# Mutating a minibinder against a Streptomyces DNA-binding protein

A tyrosine on one helix of the target, a DNA-binding protein from Streptomyces, marked the site for this 64-residue minibinder. The site also held other tyrosines, positively charged strand residues and a loop rich in glycine and alanine.

Target sequence: MHDQRRSQLLRGVLDLCLLALIGERPRYGYEFVEALTESGLDLVSEGSIYPLLARMERGGLVDSYRAPSAAGGAPRKYYRLTDAGAAELAAGRATWGTFTVAVTRTLEGQGGAQNSDAGDTGARHDTAGDQ

Starting binder sequence: GRKLTPAQADRADELADRLLAELFRRGYRVTPEIKKAADKITRSEPLPFEEAFRRVLAVARRIQ

Here is the predicted structure of the unmutated complex.
Amino acid sequence: MHDQRRSQLLRGVLDLCLLALIGERPRYGYEFVEALTESGLDLVSEGSIYPLLARMERGGLVDSYRAPSAAGGAPRKYYRLTDAGAAELAAGRATWGTFTVAVTRTLEGQGGAQNSDAGDTGARHDTAGDQ
Amino acid sequence: GRKLTPAQADRADELADRLLAELFRRGYRVTPEIKKAADKITRSEPLPFEEAFRRVLAVARRIQ
Repeated sequence: MHDQRRSQLLRGVLDLCLLALIGERPRYGYEFVEALTESGLDLVSEGSIYPLLARMERGGLVDSYRAPSAAGGAPRKYYRLTDAGAAELAAGRATWGTFTVAVTRTLEGQGGAQNSDAGDTGARHDTAGDQ
Repeated sequence: GRKLTPAQADRADELADRLLAELFRRGYRVTPEIKKAADKITRSEPLPFEEAFRRVLAVARRIQ
């Protein structure tokens, strides 16, 4: 049940995660799932990444090429970042940074404004007995 | 074993990647033998994911 909640959240950020993984080094399909899982971002479906990769390639954010993998077998389709993809990754990281701060503040119900001159440390979450 | 067009090969390779990813998600180690089995299964005939996965899962269970 909690996997569905993570999947819903991940859907909103998965393309940014894929760009970041490609930016570290070129990867092919299975390696994305491996890397995401090792980071604790388990996918609901293994097939959820391929439409995103195709869209990013059509949009010029990544390129693909075929190359042998170290394990042998059929050549794999690797993805690599274009200059436009690098710019999108940088912008996405910045947006994510401010977005997650805002979400965290909302979820934690922080008392008082962050820029309050009055500095009310007694308004913390554990002060439930006060009016 | 059949000759594949470039588009058919791309689809088979994508399906093979999907099979390996699902095995990994289920806790199986993705070994070179399993990678070769997935490649063979997806290139031998067009299969829906469910059937291809059943076959590659059988290989993984036998060797792990």

All structures and outcomes described here were predicted by a structural model, and none was verified by measurement.

In the starting design, the binder's first helix supplied most of the interface. Its D10 and D13 formed salt bridges with target R66, E14 lay against target Y50, and L20 and F24 met target Y30. From the second helix, D39 and R43 reached the target's loop at A74.

## Step 1: E to R at position 14

With E to R at position 14, predicted affinity improved greatly. Both side chains rested against target Y50, but the neighbouring contacts changed. Binder D17 left target Y28 and gained hydrogen bonds to target Y50 and the Y30 backbone, while binder P32 reached target A71.

Arginine can lay its flat, positive tip against an aromatic ring. It may also have steadied the negative D17, one helical turn away, which glutamate would tend to repel. R14 was carried forward.

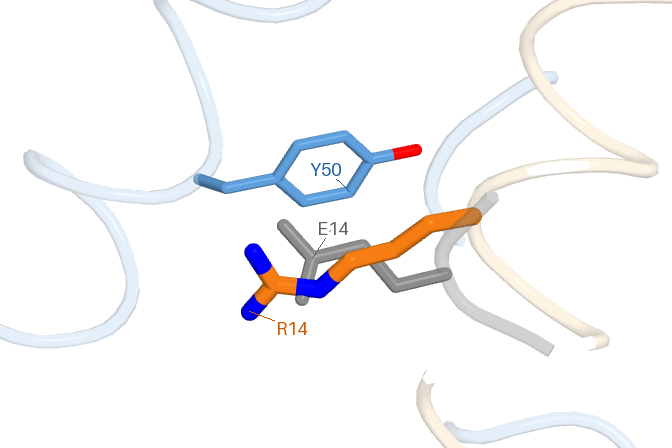
E to R at position 14 beside target Y50, with the old side chain in gray, the new one in orange and target residues in blue. Dashes in these pictures mark polar contacts in a single prediction; a bond that most other predictions lack is treated as absent in the text.

## Step 2: D to V at position 39

D to V at position 39 was a predicted setback. On the second helix, the aspartate had formed a hydrogen bond to the backbone of target A74 and a salt bridge with target R76. Valine could make neither and simply leaned on R76, while binder K36 shifted from target G72 to G73. Its branched shape may have fitted poorly beside the loop, and the mutation was dropped.

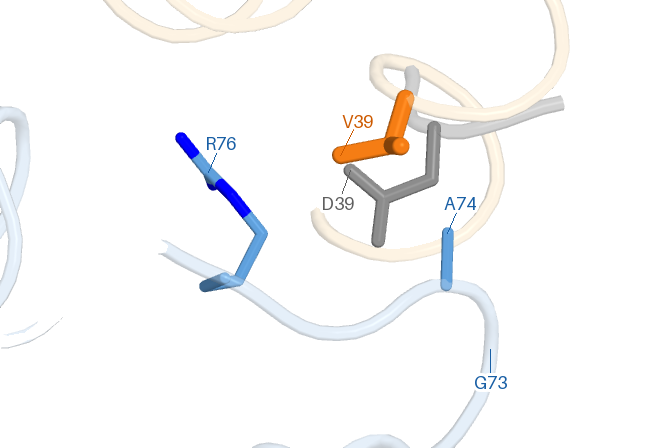
D to V at position 39, with target G73, A74 and R76.

## Step 3: R to T at position 14

When R to T at position 14 was introduced, the binder became a much looser partner in the model. Threonine made no lasting target contact, probably because it was too short to cover target Y50. Binder R18 moved against that ring, but salt bridges from binder D10 to target K77 and from binder D17 to target R76 disappeared. R14 stayed.

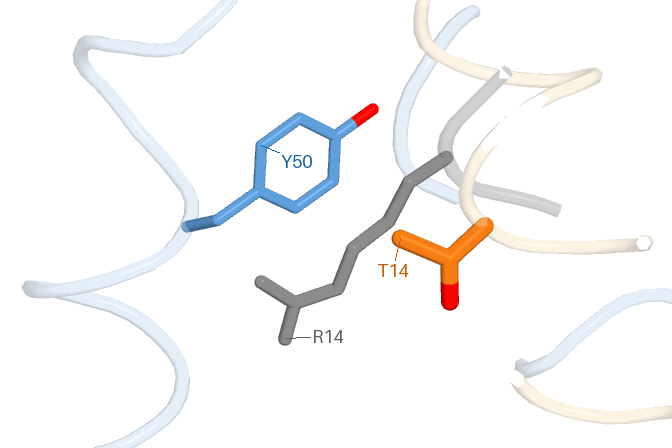
R to T at position 14, with target Y50.

## Step 4: D to Y at position 17

Through D to Y at position 17, the binder's computed affinity fell sharply. The aspartate had nestled against target G29 and Y30, hydrogen-bonded to the target's Y30 backbone and Y50, and paired with target R76. The variant could not be placed reliably, so its contacts were unknown. A bulky, neutral ring presumably could not replace a compact carboxylate with several partners, and D17 was kept.

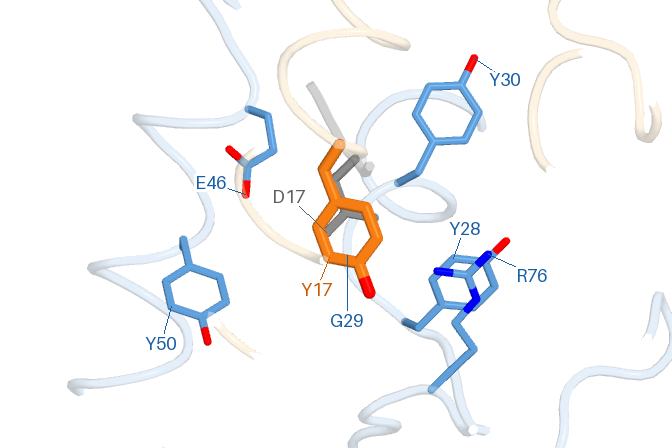
D to Y at position 17, with target Y28, G29, Y30, E46, Y50 and R76.

## Step 5: D to L at position 17

Predicted affinity was severely compromised by D to L at position 17. Again no trustworthy bound arrangement emerged. Leucine is much closer to aspartate in size and shape, but its side chain cannot form hydrogen bonds or salt bridges. This suggested that the position depended on polar chemistry as well as fit. D17 remained.

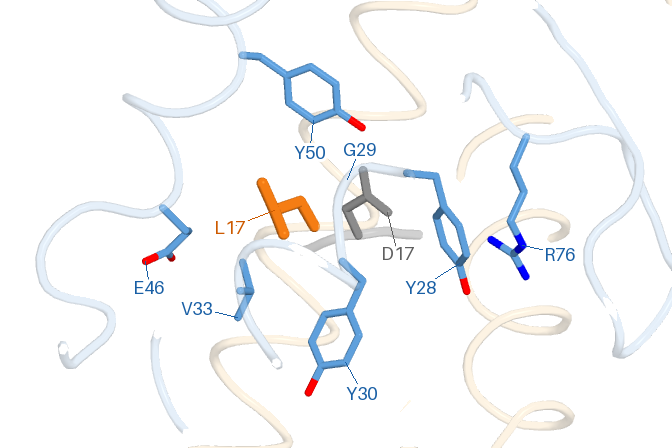
D to L at position 17, with target residues including G29, Y30, V33, Y50 and R76.

## Step 6: R to I at position 14

R to I at position 14 amounted to a large setback in the model. Isoleucine still touched target Y50, and binder R25 even gained a hydrogen bond to the backbone of target L43. The contacts did not explain the loss, although they implied that merely touching the tyrosine was insufficient. Arginine was retained.

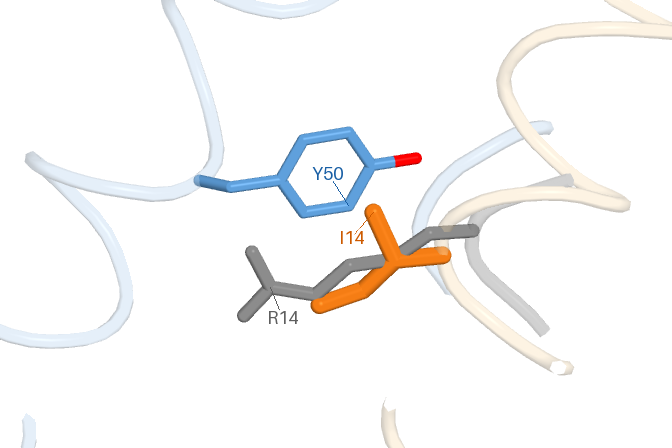
R to I at position 14, with target Y50.

## Step 7: R to A at position 14

With R to A at position 14 built in, the binder was predicted to hold the target far more loosely. Alanine suits a helix, but its methyl group lost the contact with target Y50. No other contact changed, which pointed to a contribution from the arginine side chain itself. The mutation was discarded.

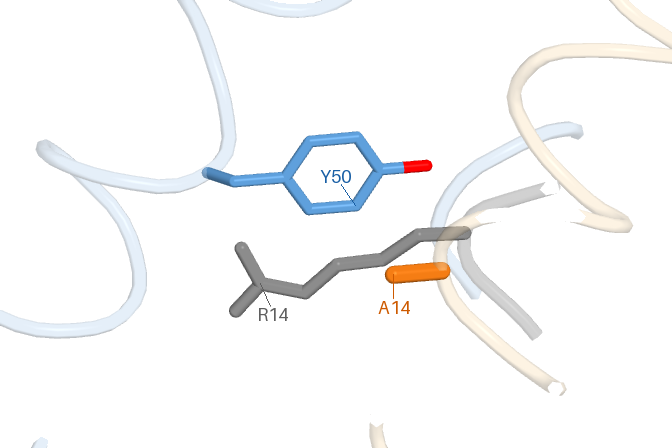
R to A at position 14, with target Y50.

## Step 8: L to V at position 19 and R to F at position 43

The binder was modified by L to V at position 19 and R to F at position 43, and its predicted affinity rose. Position 19, on the first helix, had no stable target contact before or after. At position 43, arginine had touched target A74 while sitting near the like charges of target R66 and R76. Phenylalanine kept the A74 contact and also lay against R76.

Relief of charge repulsion was a plausible cause, but neither mutation was tested alone. Both entered the best design so far.

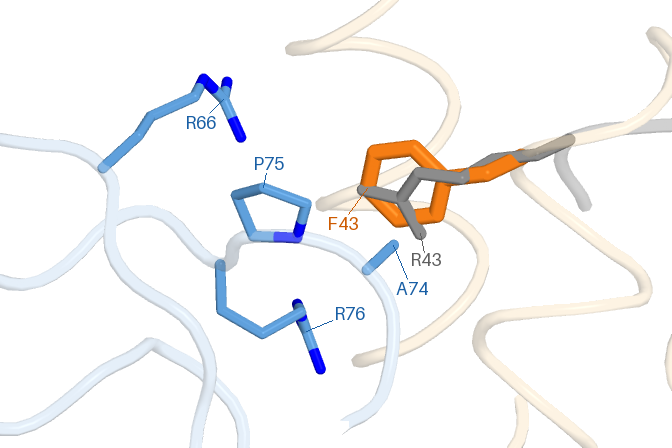
R to F at position 43, with target R66, A74, P75 and R76.

## Step 9: A to Y at position 16

Computed affinity was essentially unaltered by A to Y at position 16. This first-helix alanine had only grazed target R76, whereas tyrosine pressed against both R76 and target Y28. However, binder D13 lost its backbone hydrogen bonds with target R76 and K77, and binder D17 lost its salt bridge to R76. New packing apparently just offset the lost polar contacts, and A16 stayed.

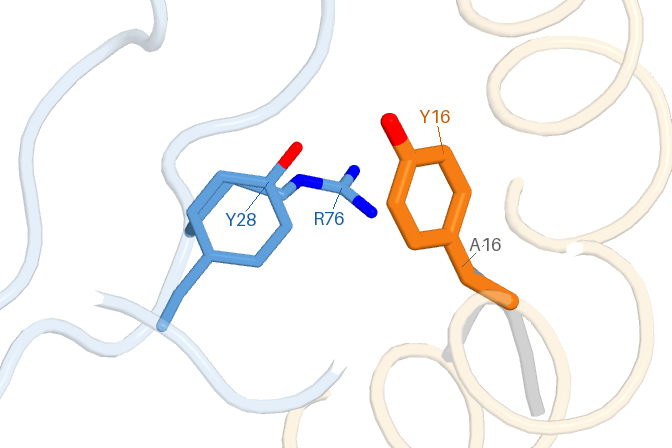
A to Y at position 16, with target Y28 and R76.

## Step 10: A to E at position 21 and D to Y at position 39

Together, A to E at position 21 and D to Y at position 39 were a major predicted setback. The model found no dependable placement for this binder. A21 had sat against target V33 and E46, so glutamate there may have met a like charge. Tyrosine may have crowded the target loop at G73 and A74, where the aspartate had rested. The two effects could not be separated, and neither mutation was kept.

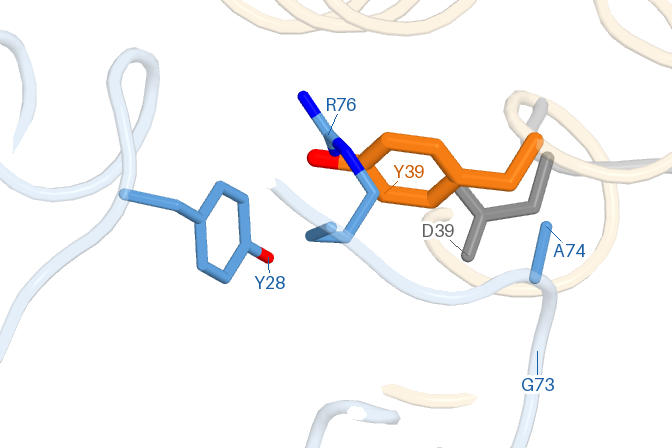
D to Y at position 39, with the variant laid onto the earlier design's pose beside target Y28, G73, A74 and R76.

## Step 11: R to P at position 14

Introducing R to P at position 14 made the binder a much weaker partner in the prediction. Proline maintained contact with target Y50, but binder D10 lost its salt bridge to target K77. Proline lacks both arginine's charge and a backbone amide hydrogen, so it may also have disturbed the first helix. R14 was kept.

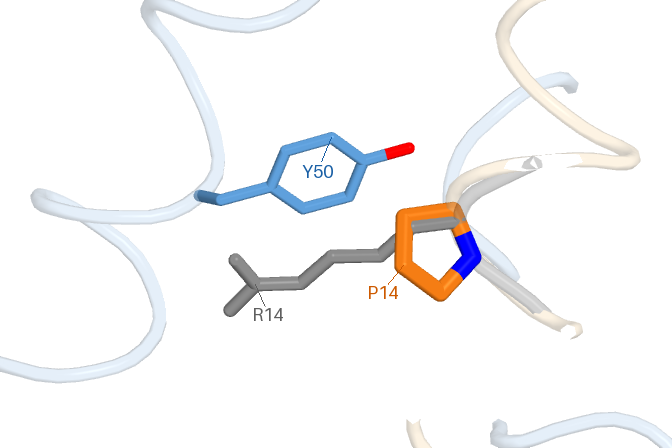
R to P at position 14, with target Y50.

## Step 12: A to G at position 16

Through A to G at position 16, modelled affinity fell. Both residues only brushed target R76. Elsewhere, binder D13 gained contact with R76, binder F43 lost it, and binder P32 parted from target A71. Glycine's flexibility may have loosened the helix, which would let even a marginal interface position matter. Alanine remained.

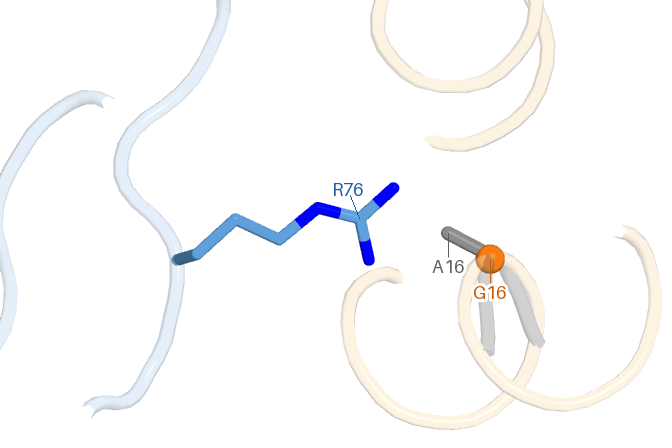
A to G at position 16, with target R76.

## Step 13: A to R at position 21

Predicted affinity was heavily compromised by A to R at position 21. Arginine kept alanine's contact with target V33 but lost the one with target E46, despite their opposite charges. Binder K35 gained a salt bridge to target E34, while binder R25 lost one to E46 and binder P32 left target A71. The space probably suited a small side chain, and A21 stayed.

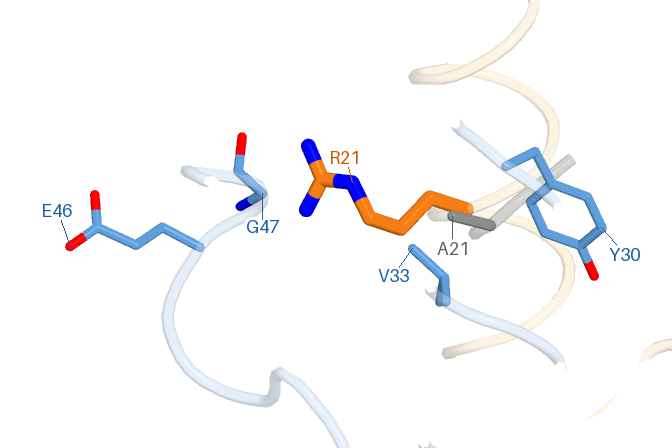
A to R at position 21, with target Y30, V33, E46 and G47.

## Step 14: R to E at position 14 and F to R at position 43

R to E at position 14 with F to R at position 43 was a large computed setback. The glutamate still met target Y50, but the arginine again sat near the positive target R66, and binder D13 lost its backbone hydrogen bonds with target R76 and K77.

This variant differed from the start only by V19, so that valine alone evidently could not sustain the earlier gains. R14 and F43 were retained.

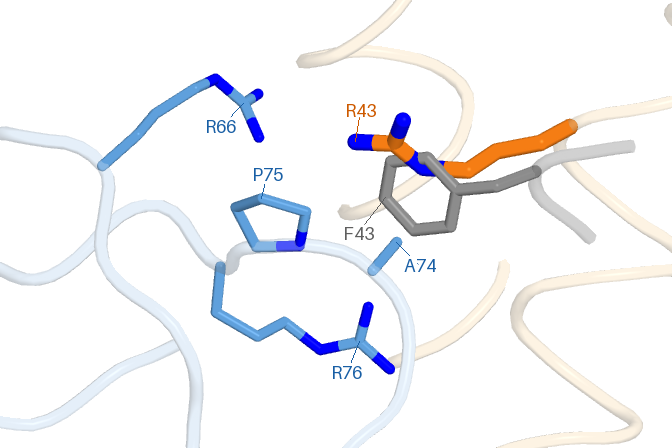
F to R at position 43, with target R66, A74, P75 and R76.

## Step 15: R to W at position 14

Once R to W at position 14 was engineered in, the binder was expected to be a far looser partner. Arginine had lain against target Y50, but tryptophan yielded no reliable complex to inspect. Its broad, rigid rings may have been hard to accommodate there. The best design so far was unchanged.

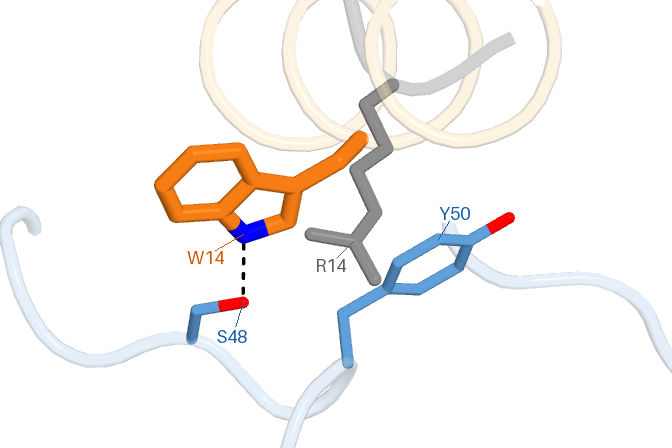
R to W at position 14, with target S48 and Y50.

## Step 16: R to Y at position 14

The binder received R to Y at position 14, and its predicted affinity declined. The new ring lay against target Y50, and no other contact changed. The loss was milder than for the other replacements of R14, perhaps because tyrosine mimicked some of arginine's reach and flat surface while lacking its charge. Arginine stayed.

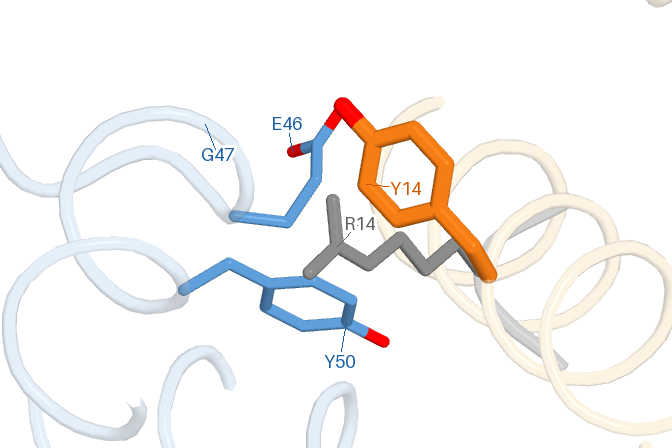
R to Y at position 14, with target E46, G47 and Y50.

## Step 17: L to W at position 20

Modelled affinity suffered greatly with L to W at position 20. Leucine had touched only target Y30, whereas tryptophan also reached target Y28 and R76, and binder R18 gained a salt bridge to target E46. Yet binder D13 lost its backbone hydrogen bond to R76, and binder A21 lost contact with E46. The larger side chain may have nudged the first helix out of position. L20 was kept.

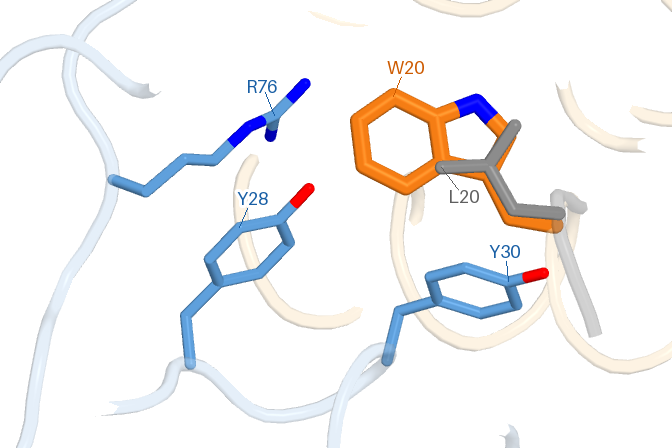
L to W at position 20, with target Y28, Y30 and R76.

## Step 18: D to A at position 39

D to A at position 39 was a predicted improvement. Alanine gave up the hydrogen bond to the backbone of target A74 and the salt bridge to target R76, and only skimmed those residues. Binder F43 also lost its contact with R76.

These losses did not explain the gain. Alanine favors helices more than aspartate or valine does, and its small size may have suited the adjacent target loop. Valine had been tested before V19 and F43 were introduced, however, so that comparison was imperfect. A39 was carried forward.

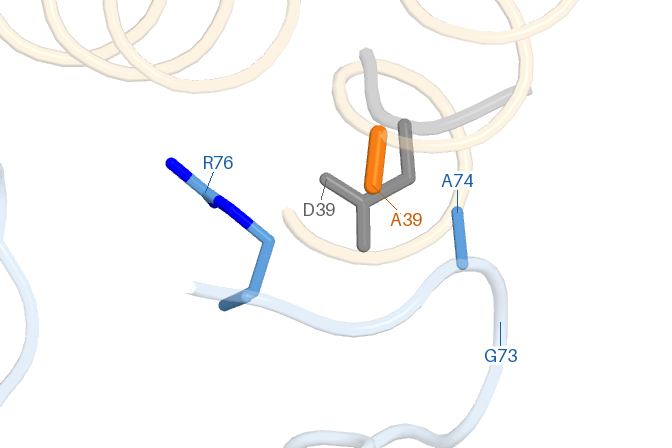
D to A at position 39, with target G73, A74 and R76.

## The final design

The best design overall came from step 18. It combined E to R at position 14, L to V at position 19, D to A at position 39 and R to F at position 43. It was predicted to bind far better than the start, with a confidently modelled interface.

Final binder sequence: GRKLTPAQADRADRLADRVLAELFRRGYRVTPEIKKAAAKITFSEPLPFEEAFRRVLAVARRIQ

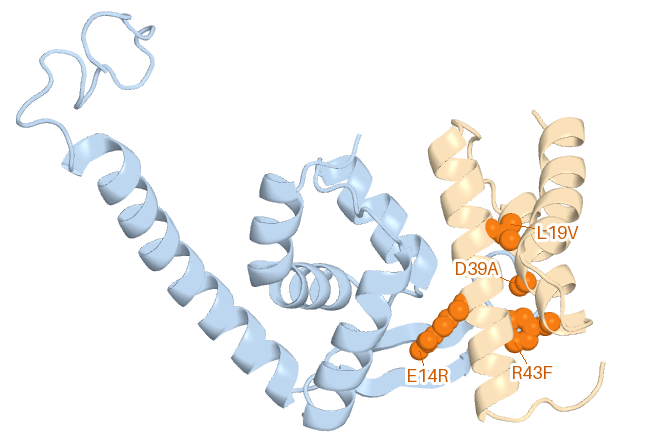
The whole final complex, with the target in pale blue, the binder in pale orange and the side chains that differ from the start as orange spheres.

## What this target wants from a binder

The predictions favored a first helix with arginine at position 14 against target Y50, and aspartate at position 17 linking the target's Y30 backbone, Y50 and R76. Binder D10 and D13 complemented the positive patch of target R66, R76 and K77, while binder L20, F24 and V30 covered target Y30. Of those five binder residues, only L20 was tested by mutation.

Alanine was favored at binder positions 21 and 39 and was sufficient at 16. Phenylalanine at 43, adopted together with valine at 19, appeared to suit the positive patch better than arginine did.

The predictions argued against replacing R14 or D17, adding bulk at positions 20 and 21, placing valine at 39, or putting glycine at 16. They favored side chains that fitted the available space and preserved the first helix's polar network, and extra contacts alone did not ensure a gain.